Client: The target is a HAAS signaling domain-containing protein from Streptomyces.

Target sequence: MGIESDQLVFDYLSRVGDLAQRRQLSSKARMGLVASLRDEIARQRKDGGADSPAAVRRILARLGPPDAVVSAVEDGGPALPGQRAVEEPGPWEAESRGGV

Starting binder: PSKKEKLKKKVEKFLEELENVIETRKDIKKLKKKAKKIIKLYKKQGIDNDDVAYVIFMFLTLLDIVSNINESNKKYIKKKYNELKEKLEKILKQ

Here is the predicted structure of the unmutated complex.
Amino acid sequence: MGIESDQLVFDYLSRVGDLAQRRQLSSKARMGLVASLRDEIARQRKDGGADSPAAVRRILARLGPPDAVVSAVEDGGPALPGQRAVEEPGPWEAESRGGV
Amino acid sequence: PSKKEKLKKKVEKFLEELENVIETRKDIKKLKKKAKKIIKLYKKQGIDNDDVAYVIFMFLTLLDIVSNINESNKKYIKKKYNELKEKLEKILKQ
């Protein structure tokens, strides 16, 4: 269980959120983006079976730097690079995702 | 007291509880439920303070780390808590 891994994830999400705010994405879009990234990172950490800092860094590398992720959303692209984002009705509700 | 003022009080109480949870690690799951309820209330009321909901969401994310708190990451968690608290206080003063 990686304390450093948790910090890497939180710092990544914080940087995305701060950058989205500086680029004046709406609060709804910012929260949706960060929530989608949080859920996807949690899913990959669980599915990968490895929660080391190295494994987390690889997950974050596949998602891309915060700048690229925010830019993709500004251009109307999917919230996750190289993945089809689900239409984002309530992506911040993690427990709803788990149940339905 | 207005709906906005009542919601501010809920947020202030949430922060007090979060400080206690960071120290004790007790009732994390309960506090997560309160955070989700506060987020829903801000979104439902359309108070144009969706920034508050975002900051509360970040506190919710921080609570995931608190479950694994130890001496080596306690300083990190407190630092991030204070940064989020400052952002929230600026928003609420508007």

Consultant: All structures and binding outcomes here are computer predictions, not measurements.

Client: In helix 3, binder Y54 rests on target R30, M31 and V34, F57 on M31, V34, A35 and R38, and I65 on D6 and F10. With Y54->D, F57->I and I65->A, should we expect improvement?

Consultant: No, expect a steep decline. D54 forms a salt bridge with R30 but leaves M31 and V34, I57 loses A35 and R38, and A65 loses F10. One new charge pair probably cannot repay so much lost packing.

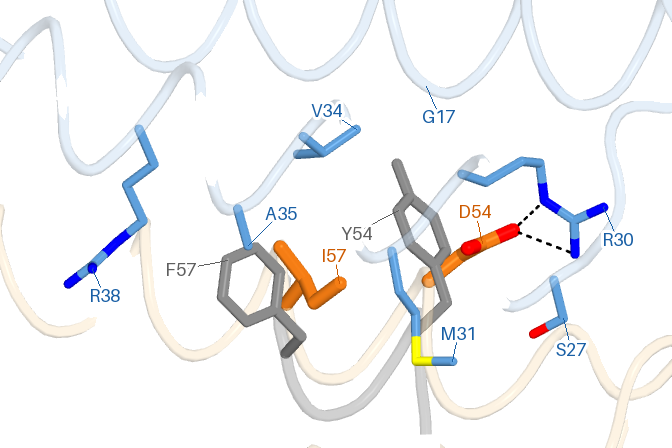
Y54->D and F57->I near target R30, M31, V34 and R38, with old side chains gray, new ones orange and target residues blue. Dashes in these pictures mark polar contacts in a single prediction; a bond that most other predictions lack is treated as absent in the text.

Client: I only have budget for improvements. Binder I39, in helix 2, lies against target M31, D50 grazes S27, and Y54 covers R30, M31 and V34. Does I39->T, D50->E and Y54->M qualify?

Consultant: It doesn't; predicted binding drops sharply. T39 only brushes M31, E50 still grazes S27, and M54 loses R30. Methionine may be a poor substitute for the broad ring, though its effect isn't isolated.

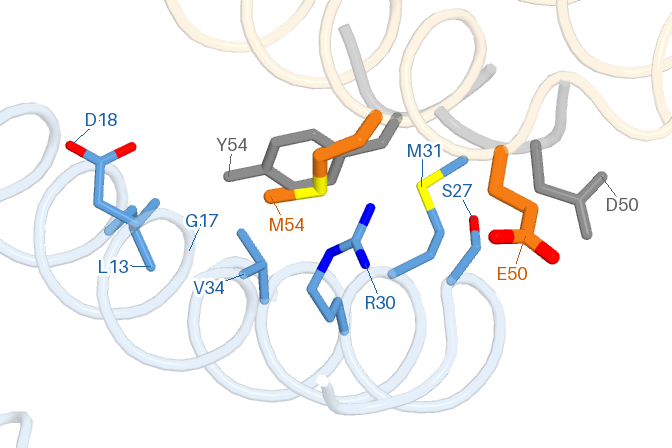
Y54->M and D50->E with target S27, R30, M31 and V34.

Client: Binder K40 has no stable target contact, L84 in helix 4 skims target F10, and Y54 sits as before. Is K40->N, Y54->E and L84->V harmful or helpful?

Consultant: Very harmful, the prediction suggests. No reliable bound arrangement emerges, so there are no new contacts to read. A charge beside the target's nonpolar M31 and V34 is one plausible cause.

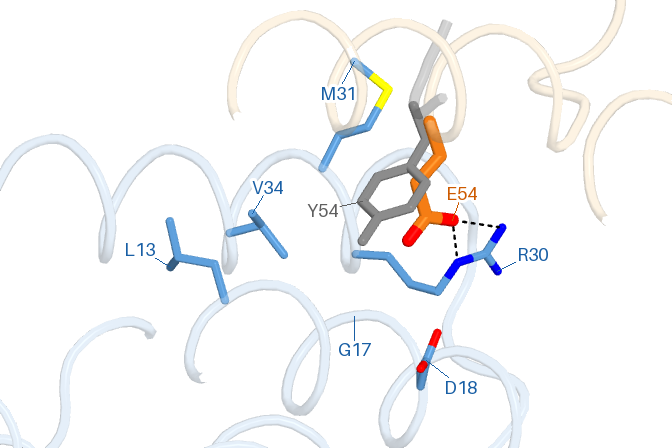
Y54->E with target R30, M31 and V34.

Client: Binder K36 is off the interface, while Y54 and F57 share target M31 and V34. Do K36->A, Y54->F and F57->K make a better or a worse binder?

Consultant: A much worse one, as modelled, again with uncertain placement. F54 removes only a hydroxyl, whereas K57 puts a positive charge where a ring met nonpolar residues and target R38. I suspect the lysine, without proof.

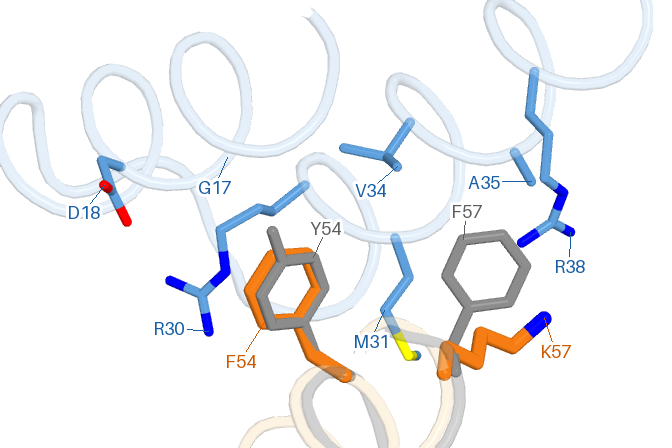
Y54->F and F57->K with target R30, M31, V34, A35 and R38.

Client: Binder L62 and I65 both touch target F10, and Y54 touches R30, M31 and V34. How does Y54->S, L62->W and I65->N compare with the template, our best design so far?

Consultant: Its predicted affinity falls far short, and no dependable complex forms. Serine and asparagine remove nonpolar surface, and tryptophan may crowd F10; any could contribute.

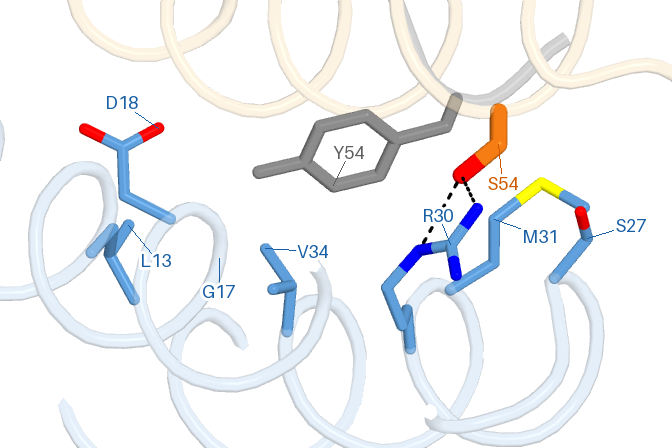
Y54->S with target R30, M31 and V34.

Client: Binder I38 in helix 2 and D48 in a loop make no lasting target contact, while I39 meets target M31. What consequence do I38->L, I39->T and D48->G have?

Consultant: Predicted binding becomes stronger, and this mutant becomes the template. None of the new residues holds the target steadily. Elsewhere, binder D51 adds a backbone hydrogen bond to target S27, I65 reaches V9, and S72 meets I3. Glycine may ease the loop's turn and reseat the binder, but the three mutations can't be separated.

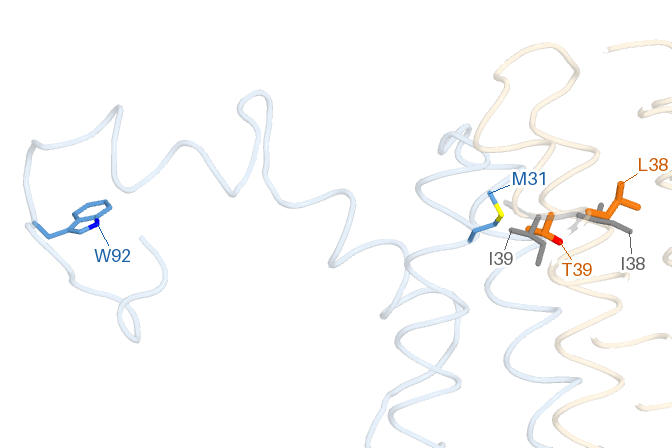
I39->T and I38->L with target M31 and W92.

Client: Binder Y54 now leans on target R30 and M31, I65 on D6, V9 and F10, and loop residue S72 on I3. Should we expect a gain from Y54->F, I65->V and S72->G?

Consultant: No, expect a large decline. F54 adds G17 and V34, V65 trades V9 and F10 for Q7, and G72 lets go of I3. The missing hydroxyl or a looser loop might matter, but the contacts don't settle it.

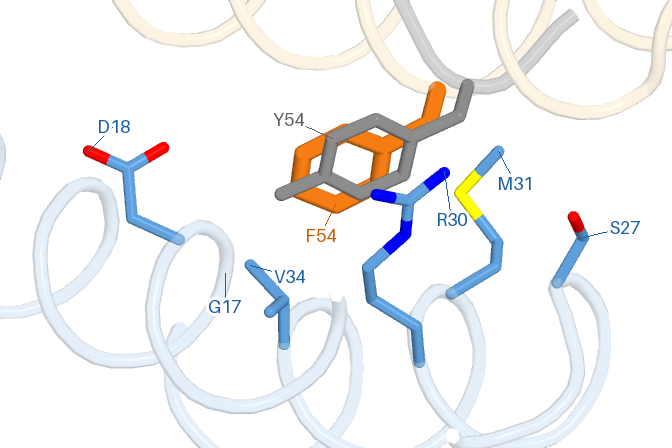
Y54->F with target G17, R30, M31 and V34.

Client: Binder D51 hydrogen-bonds to target S27 and pairs with R30, while A53 grazes M31 and N70 grazes I3. Does D51->E, A53->N and N70->Q earn a place in my budget?

Consultant: It doesn't; predicted binding is essentially flat, so the template stays. E51 loses the backbone hydrogen bond but keeps the other bond to S27 and the salt bridge, suggesting either acid serves. N53 and Q70 remain marginal.

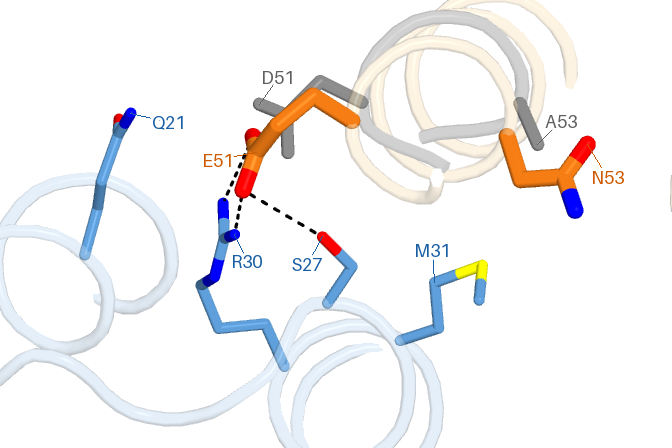
D51->E and A53->N with target S27, R30 and M31.

Client: Binder Y54 contacts target R30 and M31, L60 has no steady partner, and K80 lies on F10 while pairing with D11. Is Y54->W, L60->K and K80->Q helpful or harmful?

Consultant: Harmful, by the prediction. W54 spreads onto G17 and V34, but Q80 loses the salt bridge and K60 sits near target R38. Repulsion between those positive charges may outweigh the added coverage.

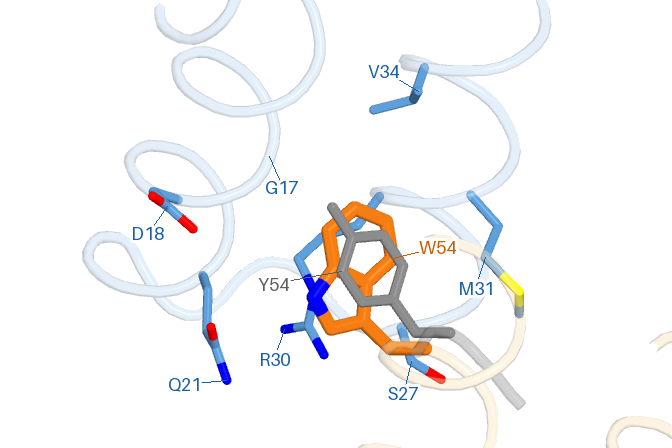
Y54->W with target G17, R30, M31 and V34.

Client: Binder T61 touches target F10, and I65 touches D6, V9 and F10. Y76, in helix 4, rests against Q7 and D11 and hydrogen-bonds to both. Do T61->L, I65->N and Y76->Q give a better or a worse binder?

Consultant: A far worse one is predicted. L61 keeps F10 and adds R38, but N65 only skims its neighbors and Q76 loses both hydrogen bonds. The grip around the target's first helix probably loosens.

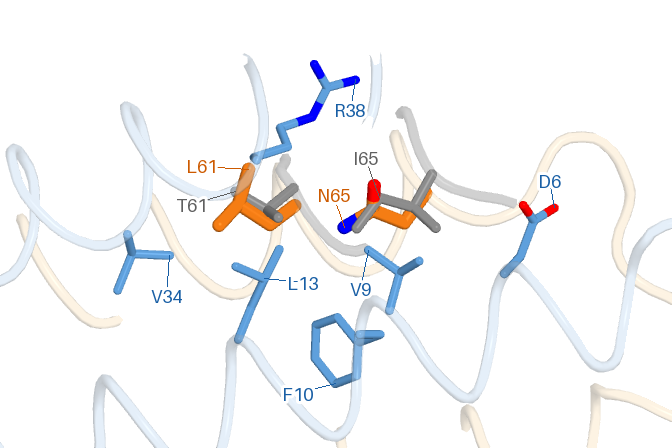
I65->N and T61->L with target D6, V9, F10 and R38.

Client: Binder D51 holds target S27 and R30, F57 covers M31, V34 and A35, and L62 meets F10. How does D51->H, F57->L and L62->F compare with the template?

Consultant: It falls far short in predicted affinity. H51 hydrogen-bonds to R30 but loses the salt bridge and the bonds to S27. L57 adds R38, and F62 stays on F10. Losing the acid is a likely cost, and extra bulk at 62 could be another.

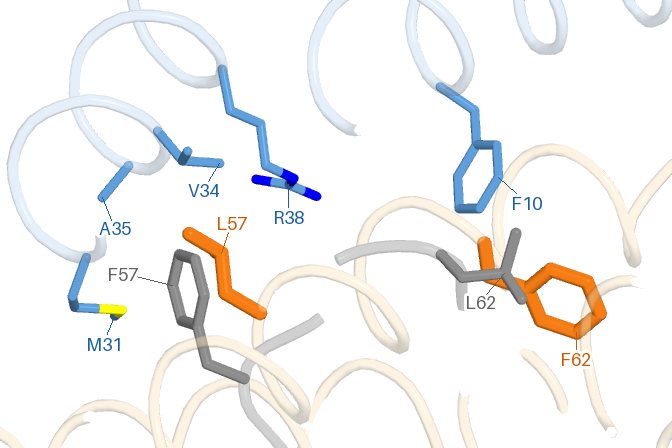
F57->L and L62->F with target F10, M31, V34, A35 and R38.

Client: Binder D50 brushes target S27, V66 brushes D6, and K87 forms a salt bridge with D18. What do D50->E, V66->A and K87->R do to binding?

Consultant: It is predicted to weaken. E50 settles against S27, R87 keeps the bridge, and A66 leaves the target. These small shifts don't explain the decline well; alanine might support the binder's own fold less.

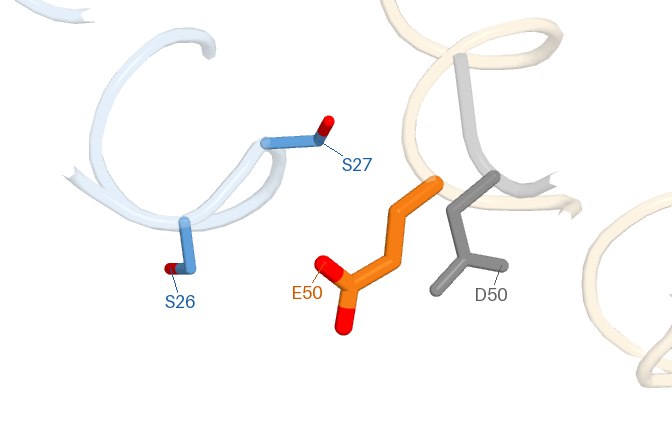
D50->E with target S26 and S27, the old binder laid onto the new pose.

Client: Binder F57 covers target M31, V34 and A35, I65 covers D6, V9 and F10, and loop residue I69 has no regular contact. Should we expect improvement from F57->L, I65->V and I69->M?

Consultant: Yes, improvement is expected, and all three enter the template. L57 keeps the old partners and adds R38, V65 sits on D6 and Q7, and M69 stays off the target. Binder D50 also gains target S27 and K28, and Y54 gains V34. Leucine may let the helix fit closer. L57 and V65 each appeared in a poorer mutant, so either their companions caused those losses or this combination matters.

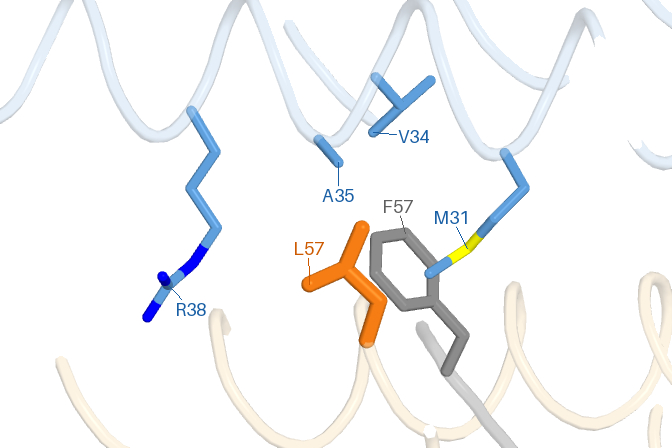
F57->L with target M31, V34, A35 and R38.

Client: Binder Y54 now touches target G17, R30 and V34, D64 pairs with R38, and Y76 lies along Q7 and D11, hydrogen-bonding to D11. Does Y54->M, D64->S and Y76->R qualify for my budget?

Consultant: It doesn't; predicted binding goes down steeply. M54 exchanges G17 for M31, S64 touches D6 but loses the salt bridge, and R76 finds no stable partner despite the acidic D11. Two polar anchors vanish together, which probably contributes.

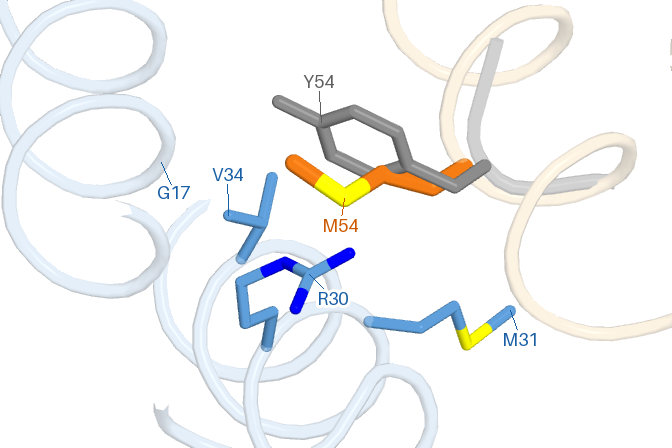
Y54->M with target G17, R30, M31 and V34, the old binder laid onto the new pose.

Client: Binder Y54 sits as before, L60 now rests on target R38, and N68 touches I3 and hydrogen-bonds to D6. Is Y54->W, L60->K and N68->D harmful or helpful?

Consultant: Very harmful, according to the prediction. W54 adds Q21 and M31, but K60 is close to positive R38 and D68 to negative D6, without its hydrogen bond. Two like-charge pairings are a plausible cause. Tryptophan has only appeared alongside K60, so its own effect is unclear.

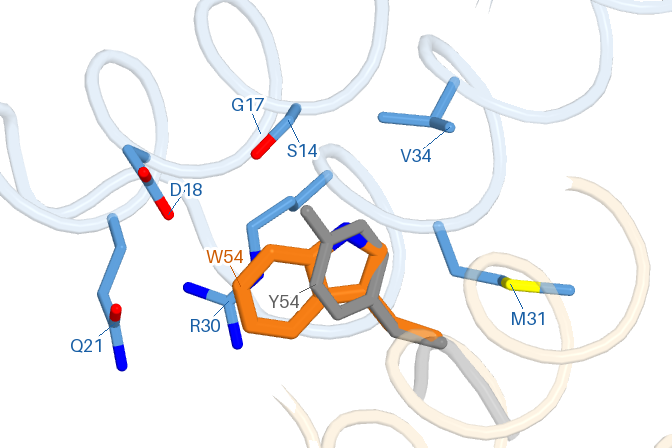
Y54->W with target G17, Q21, R30, M31 and V34.

Client: In helix 2, binder I28 has no steady target contact, while T39 and K43 just graze target M31. Do I28->V, T39->I and K43->Q make the binder better or worse?

Consultant: Better, as predicted, and this becomes the template. V28 stays off the target, and I39 and Q43 still only graze M31, so the contacts offer no explanation. Restoring isoleucine and removing a charge may suit the methionine's surroundings. The reversal also hints that T39 was not behind the earlier gain.

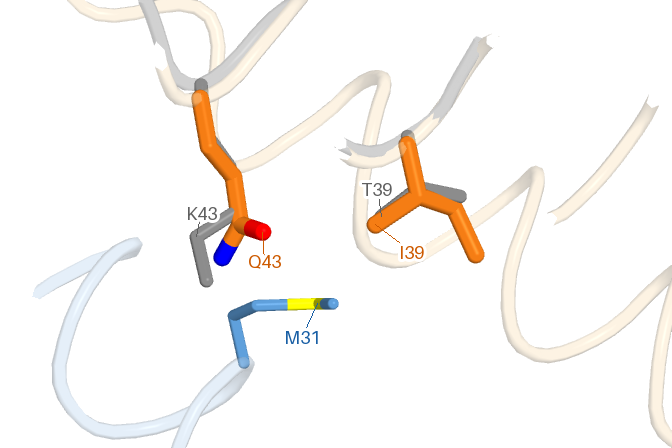
K43->Q and T39->I with target M31.

Client: Binder M58 spans target F10, L13 and S14, N68 touches I3 and bonds to D6, and K80 lies on F10. How does M58->L, N68->Y and K80->Y compare with the template?

Consultant: Its predicted affinity falls far short. L58 loses S14, Y68 keeps I3 but loses the hydrogen bond, and Y80 stays on F10. Methionine's reach and asparagine's amide may both matter here.

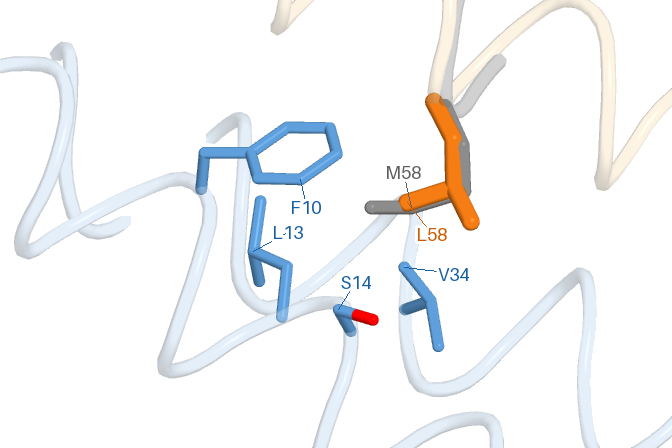
M58->L with target F10, L13, S14 and V34.

Client: Which design comes out best?

Consultant: The one carrying I28->V, I38->L, K43->Q, D48->G, F57->L, I65->V and I69->M, with I39 restored. It is predicted to bind far better than the start, with a confidently modelled interface.

Final binder: PSKKEKLKKKVEKFLEELENVIETRKDVKKLKKKAKKLIKLYQKQGIGNDDVAYVILMFLTLLDVVSNMNESNKKYIKKKYNELKEKLEKILKQ

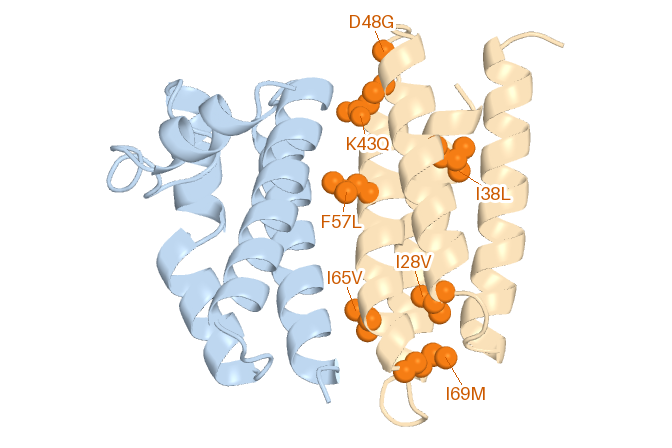
The whole final complex, with the target pale blue, the binder pale orange and side chains that differ from the start as orange spheres.

Client: What does this target want from a binder?

Consultant: The predictions favor nonpolar packing from helix 3 on two patches. Binder M58, T61 and L62, helped by K80 and L84 from helix 4, surround target F10. Binder Y54 and L57 cover the patch around target M31 and V34. Leucine suits 57, and valine fits at 65. Every mutant replacing Y54 fared worse, though always with other mutations present.

Around these patches, they favor matched polar partners: an acid at binder 51 for target S27 and R30, D64 for R38, N68 for D6, Y76 for D11, and K87 for D18.

They disfavor a positive charge at binder 57 or 60 near target R38, an acid at 68 beside D6, and asparagine at 65. Since mutations always came in threes, each of these preferences is an inference.